The binder covers a surface of a bacterial HicA family toxin, from a type II toxin-antitoxin system, made up of the C-terminal helix, the loop before it, neighbouring strands and a patch near the N-terminus. The binder is an antibody Fv.

Target: MTKSRKLLDRIRNNPKAVSFDDLDKALRDCGFTRRQPRGGSSHYFYTYGEQTLSVPYKRPYVREIYVKHALALIEQAMEEDV

Starting design: VH: EVQLVQSGAEVKKPGASVKVSCKASGYTFRYRFYHWVRQAPGQGLEWIGYIYPKYGWITYRRKFQGRVTMTADTSTSTVYMELSSLRSEDTAVYYCARGELGTFPGTLAYWGQGTLVTVSS VL: DVQVTQSPSSLSASVGDRVTITCRSSQSVFNLLGKDLLSWYLHKPGKAPQLLIYEASTRASGVPDRFSGSGSGTDFTLTISSLQPEDFATYYCQQDGEDPFTFGQGTKVEIK

The two are predicted to dock like this:
């Protein structure tokens, strides 16, 4: 929980400089299930309940809009119990 | 129901500023991407930018950088767009729009009724 | 920036006609789960735009099934299988995979 919160805070504060490994860890730490790429795709797929997203692998950073989308889904998933 | 209700029409002189409001219905206000889009007379739709109120993430189209300011007030569930140094070519209907949570942030599922801003001397 | 260009800029058609509007992007549109991030909107004078299609081919809630989207990569199509009187409008495509989220210039559909 505390380490996941710190990682999410770093991503939130600087979504332009987020590695795939950091985003992948944040998603999995928050309960998203990752599926392996298929057919030579560079996209990794994540699900949490009915929420689904695809994240293209890219170095050194994932495109900002994918990071923002992922973080918005994580935040909503974590706050559904209110 | 999701509703986006915008402030009324405005008439402004060149060089002035205008601030348009967009009040959202719903208790999840701050977890959405709110966009502004305009349409000048006889022209197509033009994307201006977005704000994500929870974290204050803002992106402006380069054309508007330096003249546009987007803000949000979570206590009233309202987003604002202010455009400064108005010119006659800024005459347009300004729309706010919002994505659906399960879709990509650029997909504009819900739209306000529009606010006509007229810039004339 | 990704530019999108629509064709035609206007057309006239009769009720019941099949109408096809194309959208071409200057570079491949971003893909999410095998679906390109390209959207279609309907806009009538005096009303707010209405989302018709997102992710190239997914119909938005409440949109009649006569509207369909297809295409991938750089070439996309909106089809109205049987034009109705309420379909008189201007149609816009939008690439919404990366900012700026650019719109096409519009296609005005006029009912004869």
């Amino acid at each position: 929980m505390t380490k996941s919160r710190k990682l999410l805070d770093r991503i939130r504060n600087n979504p332009k400089a987020v590695s795939f490994d950091d985003l992948d860890k944040a998603l999995r730490d928050c309960g998203f299930t990752r599926r392996q790429p298929r057919g030579g795709s560079s996209h990794y797929f994540y699900t949490y309940g009915e929420q689904t997203l695809s994240v293209p692998y890219k170095r050194p950073y994932v495109r900002e809009i994918y990071v923002k989308h992922a973080l918005a889904l994580i935040e909503q998933a974590m706050e559904e119990d209110v | 129901e999701v509703q986006l209700v915008q402030s009324g029409a405005e008439v402004k002189k060149p060089g002035a500023s205008v601030k348009v409001s967009c009040k959202a219905s719903g208790y999840t206000f701050r977890y959405r991407f709110y966009h502004w889009v305009r349409q000048a007379p006889g022209q197509g739709l033009e994307w201006i930018g977005y704000i994500y109120p929870k974290y204050g993430w803002i992106t402006y189209r380069r054309k508007f950088q330096g003249r546009v300011t987007m803000t949000a007030d979570t206590s009233t569930s309202t987003v604002y767009m202010e455009l400064s140094s108005l010119r006659s070519e800024d005459t347009a209907v300004y729309y706010c729009a919002r994505g659906e949570l399960g879709t990509f942030p650029g997909t504009l599922a819900y739209w306000g009724q529009g606010t006509l801003v007229t810039v004339s001397s | 920036d990704v530019q999108v260009t629509q064709s035609p800029s206007s057309l006239s058609a009769s009720v019941g006609d099949r109408v096809t509007i194309t959208c071409r992007s200057s570079q491949s549109v971003f893909n999410l789960l095998g679906k390109d991030l390209l959207s279609w909107y309907l806009h009538k004078p005096g009303k707010a735009p209405q989302l018709l299609i997102y992710e190239a081919s997914t119909r938005a809630s409440g949109v009649p099934d006569r509207f369909s989207g297809s295409g991938s990569g750089t070439d996309f199509t909106l089809t109205i299988s049987s034009l109705q009187p309420e379909d008189f409008a201007t149609y816009y495509c939008q690439q919404d995979g990366e900012d700026p989220f650019t719109f096409g210039q519009g296609t005005k559909v006029e009912i004869k």

Numbering is sequential along each chain, with no antibody scheme. Binder residues are marked heavy or light, and all other numbered residues belong to the target. Every structure and outcome here is computed, and none comes from an assay.

## Trial 1: heavy F33R, light F101Y

Heavy Phe33 rests against Lys68, and light Phe101 against Ile65. With heavy F33R and light F101Y, the predicted association with the target deteriorates sharply. No reliable pose emerges. Arginine may be repelled by Lys68, but the two mutations are not separated.

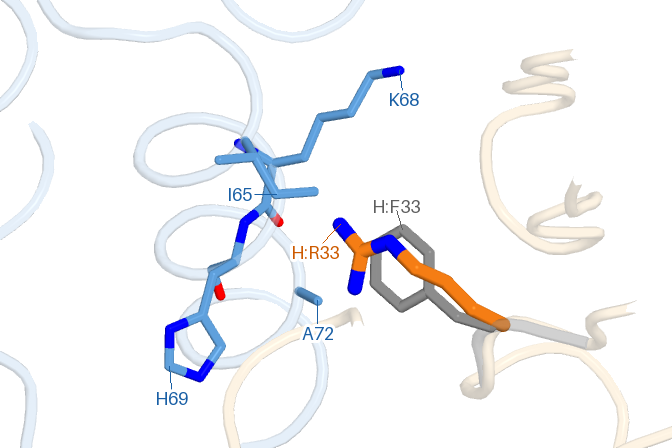
Heavy F33R laid onto the earlier pose, with the old side chain gray, the new one orange, and target Ile65, Lys68, His69 and Ala72 blue. In every panel, a dashed line is a polar contact in that particular model; a bond that most other predictions lack is treated as absent in the text.

## Trial 2: heavy W57E

Heavy Trp57 lies against Arg12, Pro15, Lys68 and Leu71, and hydrogen-bonds to the Arg12 backbone. W57E is predicted to be a strongly affinity-reducing change. The complex cannot be placed with confidence. Even with basic neighbours, glutamate probably cannot replace the broad indole ring and its hydrogen-bond donor.

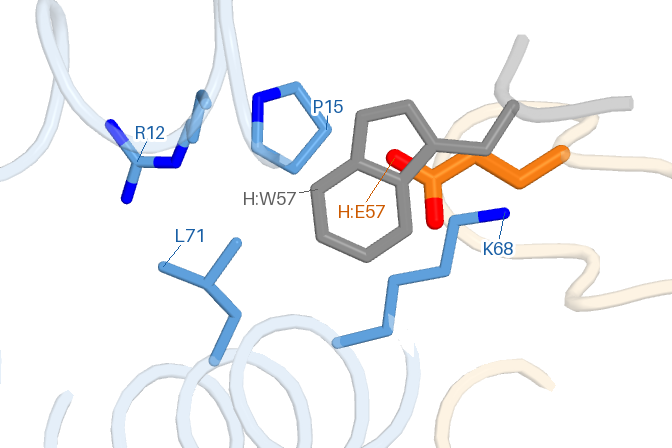
Heavy W57E with target Arg12, Pro15, Lys68 and Leu71.

## Trial 3: heavy Y52W, light N31S

Heavy Tyr52 sits on Ala72, while light Asn31 only grazes His43 and Tyr66. Under heavy Y52W with light N31S, interaction is expected to be disfavoured. The pose is uncertain, and this trial alone cannot assign the loss to either mutation.

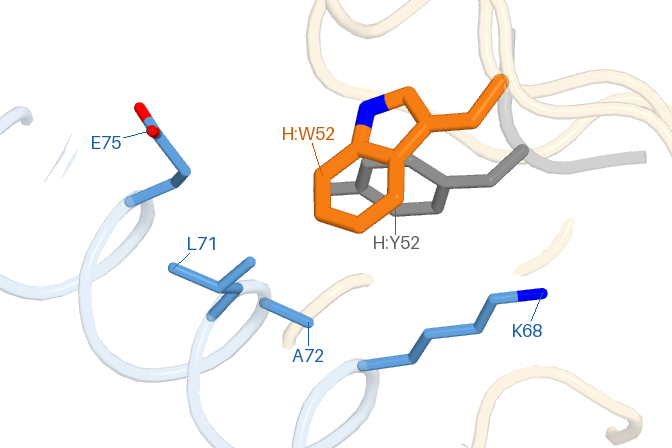
Heavy Y52W with target Lys68, Leu71, Ala72 and Glu75.

## Trial 4: heavy Y52W

Heavy Y52W now comes alone, enlarging the ring that meets Ala72. In silico, it should lower affinity. No dependable pose results, but this mutation suffices for a loss. Tryptophan may be too bulky so close to the helix.

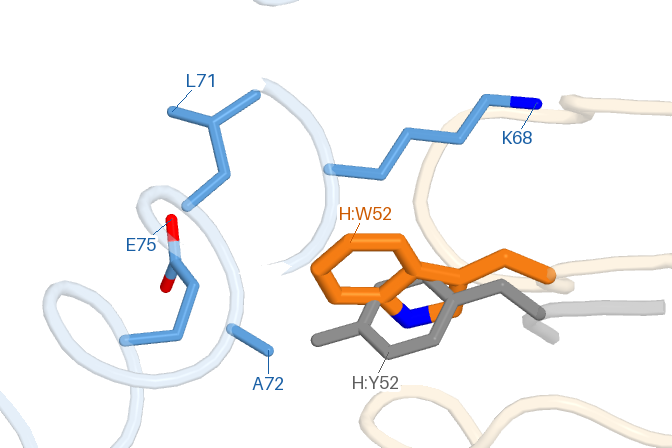
Heavy Y52W beside target Ala72, Lys68, Leu71 and Glu75.

## Trial 5: heavy Y52W, heavy K54S

Heavy Tyr52 contacts Ala72, and heavy Lys54 forms a salt bridge with Glu79. Y52W with K54S: a worse predicted binder than the starting design. The placement is again unsure. Serine does not rescue the tryptophan, and the cost of removing the lysine stays unclear.

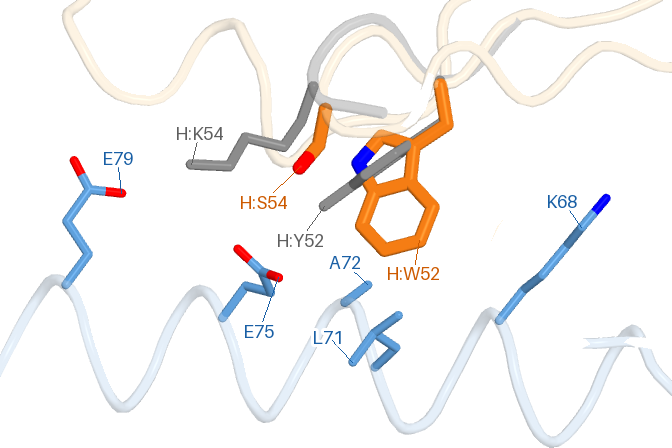
Heavy Y52W and K54S with target Lys68, Leu71, Ala72, Glu75 and Glu79.

## Trial 6: light E98D

Light Glu98 makes a salt bridge with Arg63, in the loop before the helix. I'd call E98D a predicted winner for binding. Aspartate keeps the bridge and also packs against Arg63, so the shorter acid may hold its charge at a better distance. This becomes the best design so far.

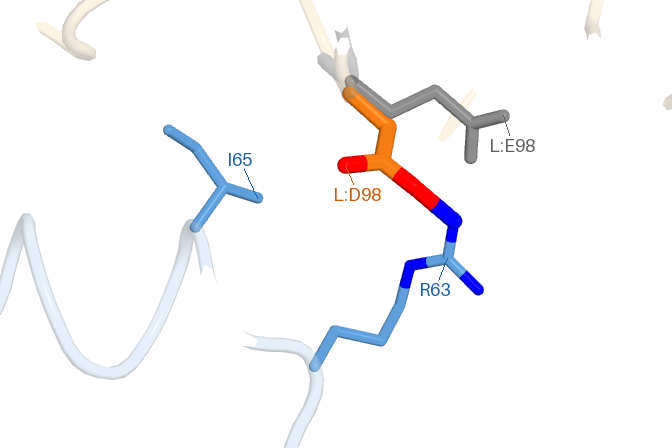
Light E98D with target Arg63 and Ile65.

## Trial 7: light L32N

Light Leu32 leans on Ser54, in a strand. With L32N, the modelled association improves greatly. Asparagine hydrogen-bonds to both the backbone and the side chain of Ser54, and light Leu33 gains contact with Leu53. The amide probably satisfies polar groups that leucine could only cover. L32N is carried forward with E98D.

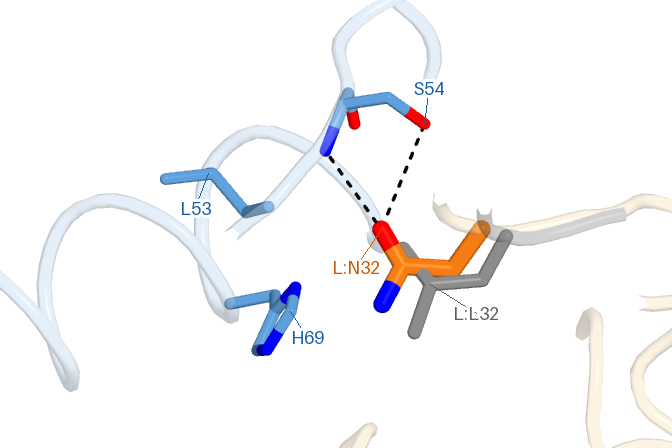
Light L32N with target Leu53, Ser54 and His69.

## Trial 8: heavy L101P

Heavy Leu101 touches Gln76. L101P is computed to be a roughly affinity-neutral change. Proline keeps that contact, suggesting that either nonpolar side chain is enough here. The best design so far retains leucine.

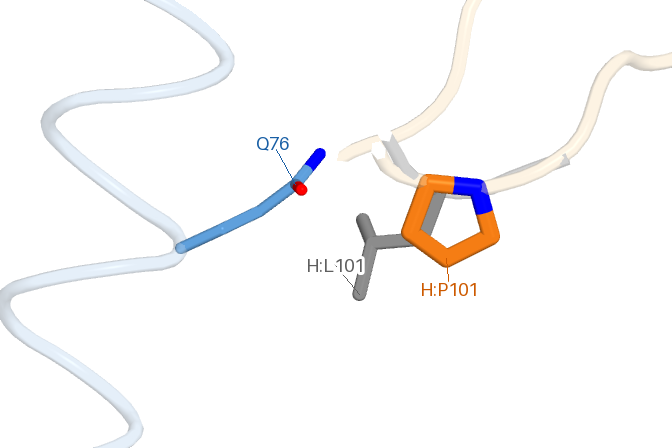
Heavy L101P with target Gln76.

## Trial 9: heavy W57E, heavy T103D

Heavy Trp57 spans Arg12, Pro15, Lys68 and Leu71, whereas heavy Thr103 hardly reaches His69. Under W57E with T103D, interaction is predicted to be strongly disfavoured. There is no trustworthy pose. W57E alone causes a large loss in trial 2, so it probably accounts for this one, and little can be said of T103D.

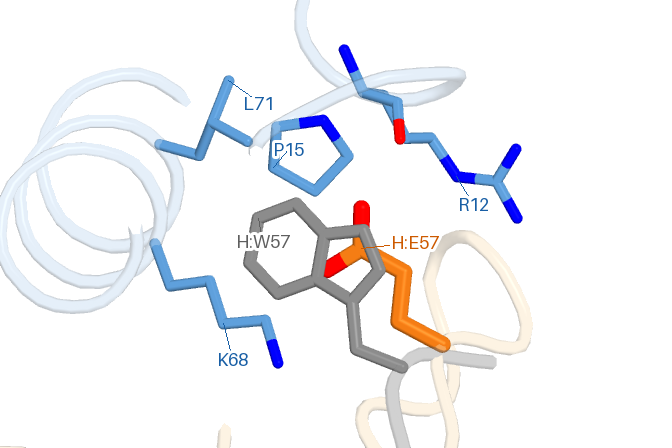
Heavy W57E among target Arg12, Pro15, Lys68 and Leu71.

## Trial 10: light N32H

Light Asn32 hydrogen-bonds to the backbone and side chain of Ser54. In silico, N32H should leave affinity about the same. Histidine keeps the backbone bond, trades the side-chain bond for one to His69, and packs against Leu53, Ser54 and His69. The shared backbone bond may be why both residues suit this site. Asparagine stays.

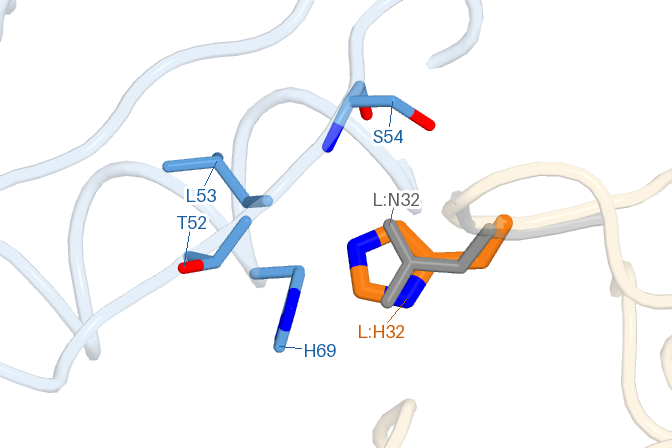
Light N32H with target Thr52, Leu53, Ser54 and His69.

## Trial 11: heavy Y55D, light D99P

Heavy Tyr55 lies against Arg12, Leu71 and Glu75, hydrogen-bonding to the last, and light Asp99 has no lasting target contact. Heavy Y55D with light D99P: a better predicted binder.

Heavy Asp55 forms a salt bridge with Arg12, though it sits near the like charge of Glu75, and light Pro99 packs against Ile65. Heavy Tyr31 and heavy Tyr52 gain hydrogen bonds to Gln76 and Glu75 respectively. Meanwhile heavy Lys54 nears the positive Arg12, and light Asn32 loses its bond to the Ser54 side chain. The new charge pair and nonpolar contact plausibly outweigh these costs, but neither mutation can be credited alone. Both are carried forward.

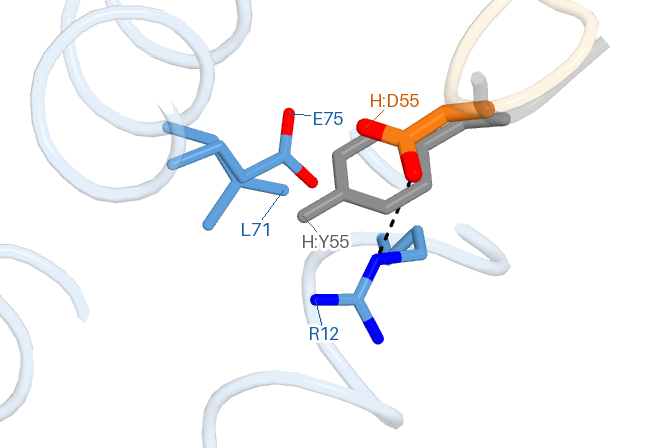
Heavy Y55D with target Arg12, Leu71 and Glu75.

## Trial 12: heavy T103N

Heavy Thr103 only brushes His69. I'd call T103N about neutral for predicted binding. It makes a backbone hydrogen bond to His69, and heavy Leu101 reaches Leu73, but light Phe30 loses contact with Ile65 and Tyr66. These and other shifts may cancel, and the mutation is not kept.

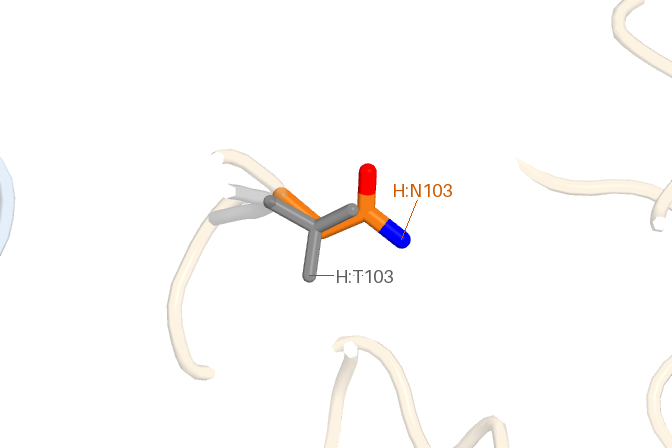
Heavy T103N, with no target residue near enough to draw.

## Trial 13: heavy F33K

In the best design so far, heavy Phe33 covers Lys68 and Ala72. With F33K, the predicted association deteriorates severely. No pose is reliable. Replacing a ring with a positive charge beside Lys68 probably costs packing and adds repulsion, a reading that also fits the arginine of trial 1.

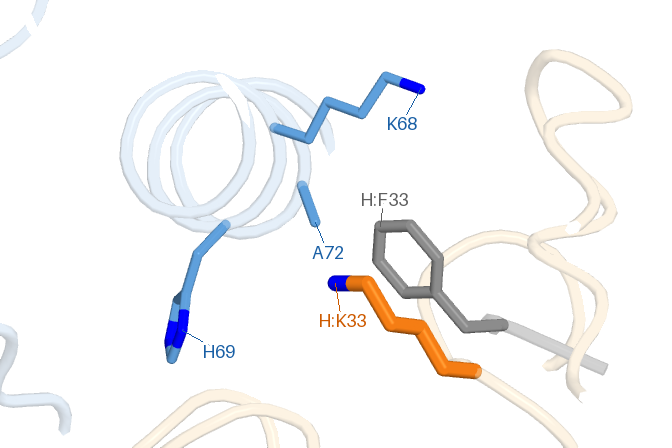
Heavy F33K with target Lys68, His69 and Ala72.

## Trial 14: light N31E

Light Asn31 now makes a backbone hydrogen bond to Tyr66. N31E is modelled as an essentially affinity-neutral change. Glutamate keeps this bond, which probably depends little on the side chain, and adds contact with His43. Losses at light Phe30 and heavy Gly102 may offset the gains. Asparagine is retained.

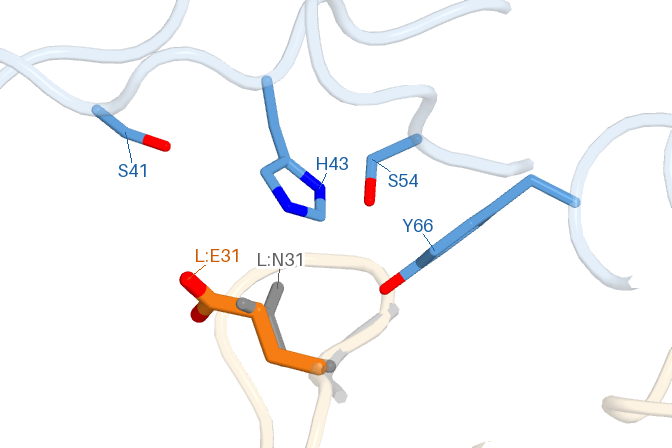
Light N31E with target Ser41, His43, Ser54 and Tyr66.

## Trial 15: light D98A

Light Asp98 holds the salt bridge to Arg63. Under D98A, interaction is expected to be heavily disfavoured. Alanine makes no stable contact, and light Phe30 loses its packing against Arg63 and Ile65. The charge pair seems to anchor this part of the interface.

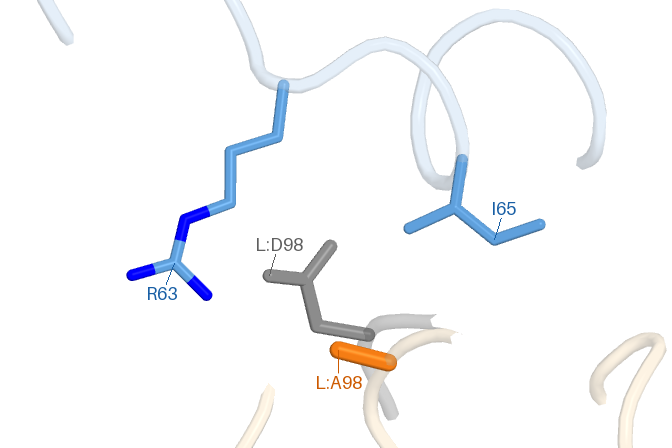
Light D98A with target Arg63 and Ile65.

## Trial 16: light D98T

Light Asp98, paired with Arg63, is replaced by a polar but uncharged residue. In silico, D98T should lower affinity greatly. Threonine hydrogen-bonds to Arg63, while light Asn32 loses its bond to the Ser54 backbone. Together with the alanine result, this suggests that Arg63 needs a negative partner. Aspartate stays.

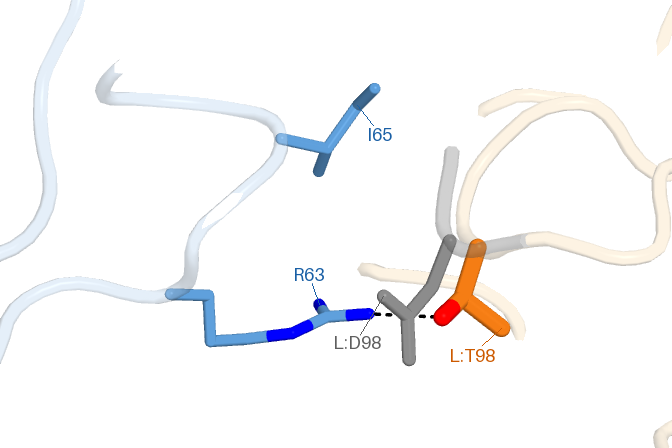
Light D98T with target Arg63 and Ile65.

## Trial 17: heavy T28Q

Heavy Thr28 makes only glancing contact with Glu79. T28Q: no appreciable change in predicted binding. Glutamine is just as marginal, probably because the position lies at the rim, and it is not adopted.

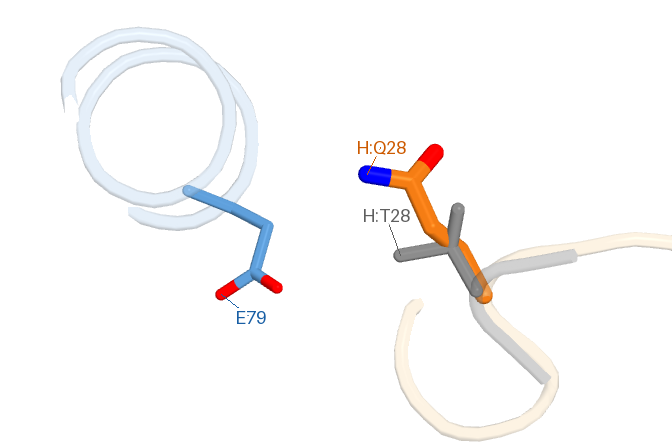
Heavy T28Q with target Glu79.

## The final design

The best design overall comes from trial 11 and carries heavy Y55D with light L32N, E98D and D99P. It ranks far above the start, and its interface is predicted with confidence.

Final design: VH: EVQLVQSGAEVKKPGASVKVSCKASGYTFRYRFYHWVRQAPGQGLEWIGYIYPKDGWITYRRKFQGRVTMTADTSTSTVYMELSSLRSEDTAVYYCARGELGTFPGTLAYWGQGTLVTVSS VL: DVQVTQSPSSLSASVGDRVTITCRSSQSVFNNLGKDLLSWYLHKPGKAPQLLIYEASTRASGVPDRFSGSGSGTDFTLTISSLQPEDFATYYCQQDGDPPFTFGQGTKVEIK

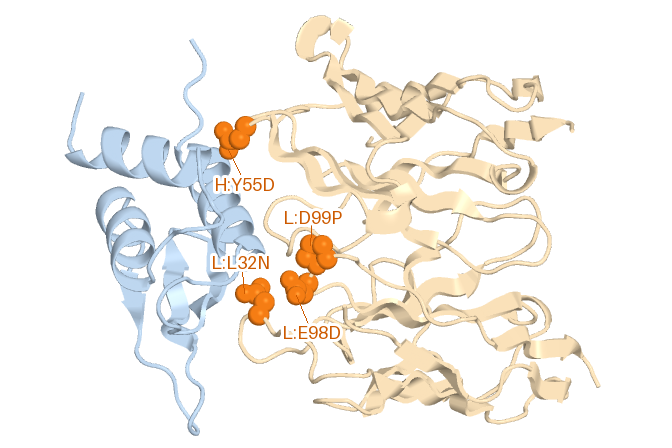
The whole final complex, with the target pale blue, the binder pale orange and the side chains that differ from the start as orange spheres.

## What the predictions favour

Along the helix, the predictions favour aromatic side chains: phenylalanine at heavy 33 over Lys68 and Ala72, tyrosine at heavy 52 on Ala72, and tryptophan at heavy 57 reaching from Lys68 and Leu71 to Arg12 and Pro15. Heavy Phe104 and heavy Pro105 cover Ile65 and His69, and light Leu33 covers the strands, though no trial varies them.

Around this core, they favour matched polar partners. Arg63 calls for an acid at light 98, preferably aspartate, and the Ser54 backbone for asparagine or histidine at light 32. Aspartate at heavy 55, facing Arg12, and proline at light 99, on Ile65, are favoured as a pair. Heavy 28, 101 and 103 and light 31 tolerate the single mutations tried, without gain.

The predictions argue against a positive charge at heavy 33, tryptophan at heavy 52, glutamate at heavy 57, leucine at light 32 and an uncharged residue at light 98.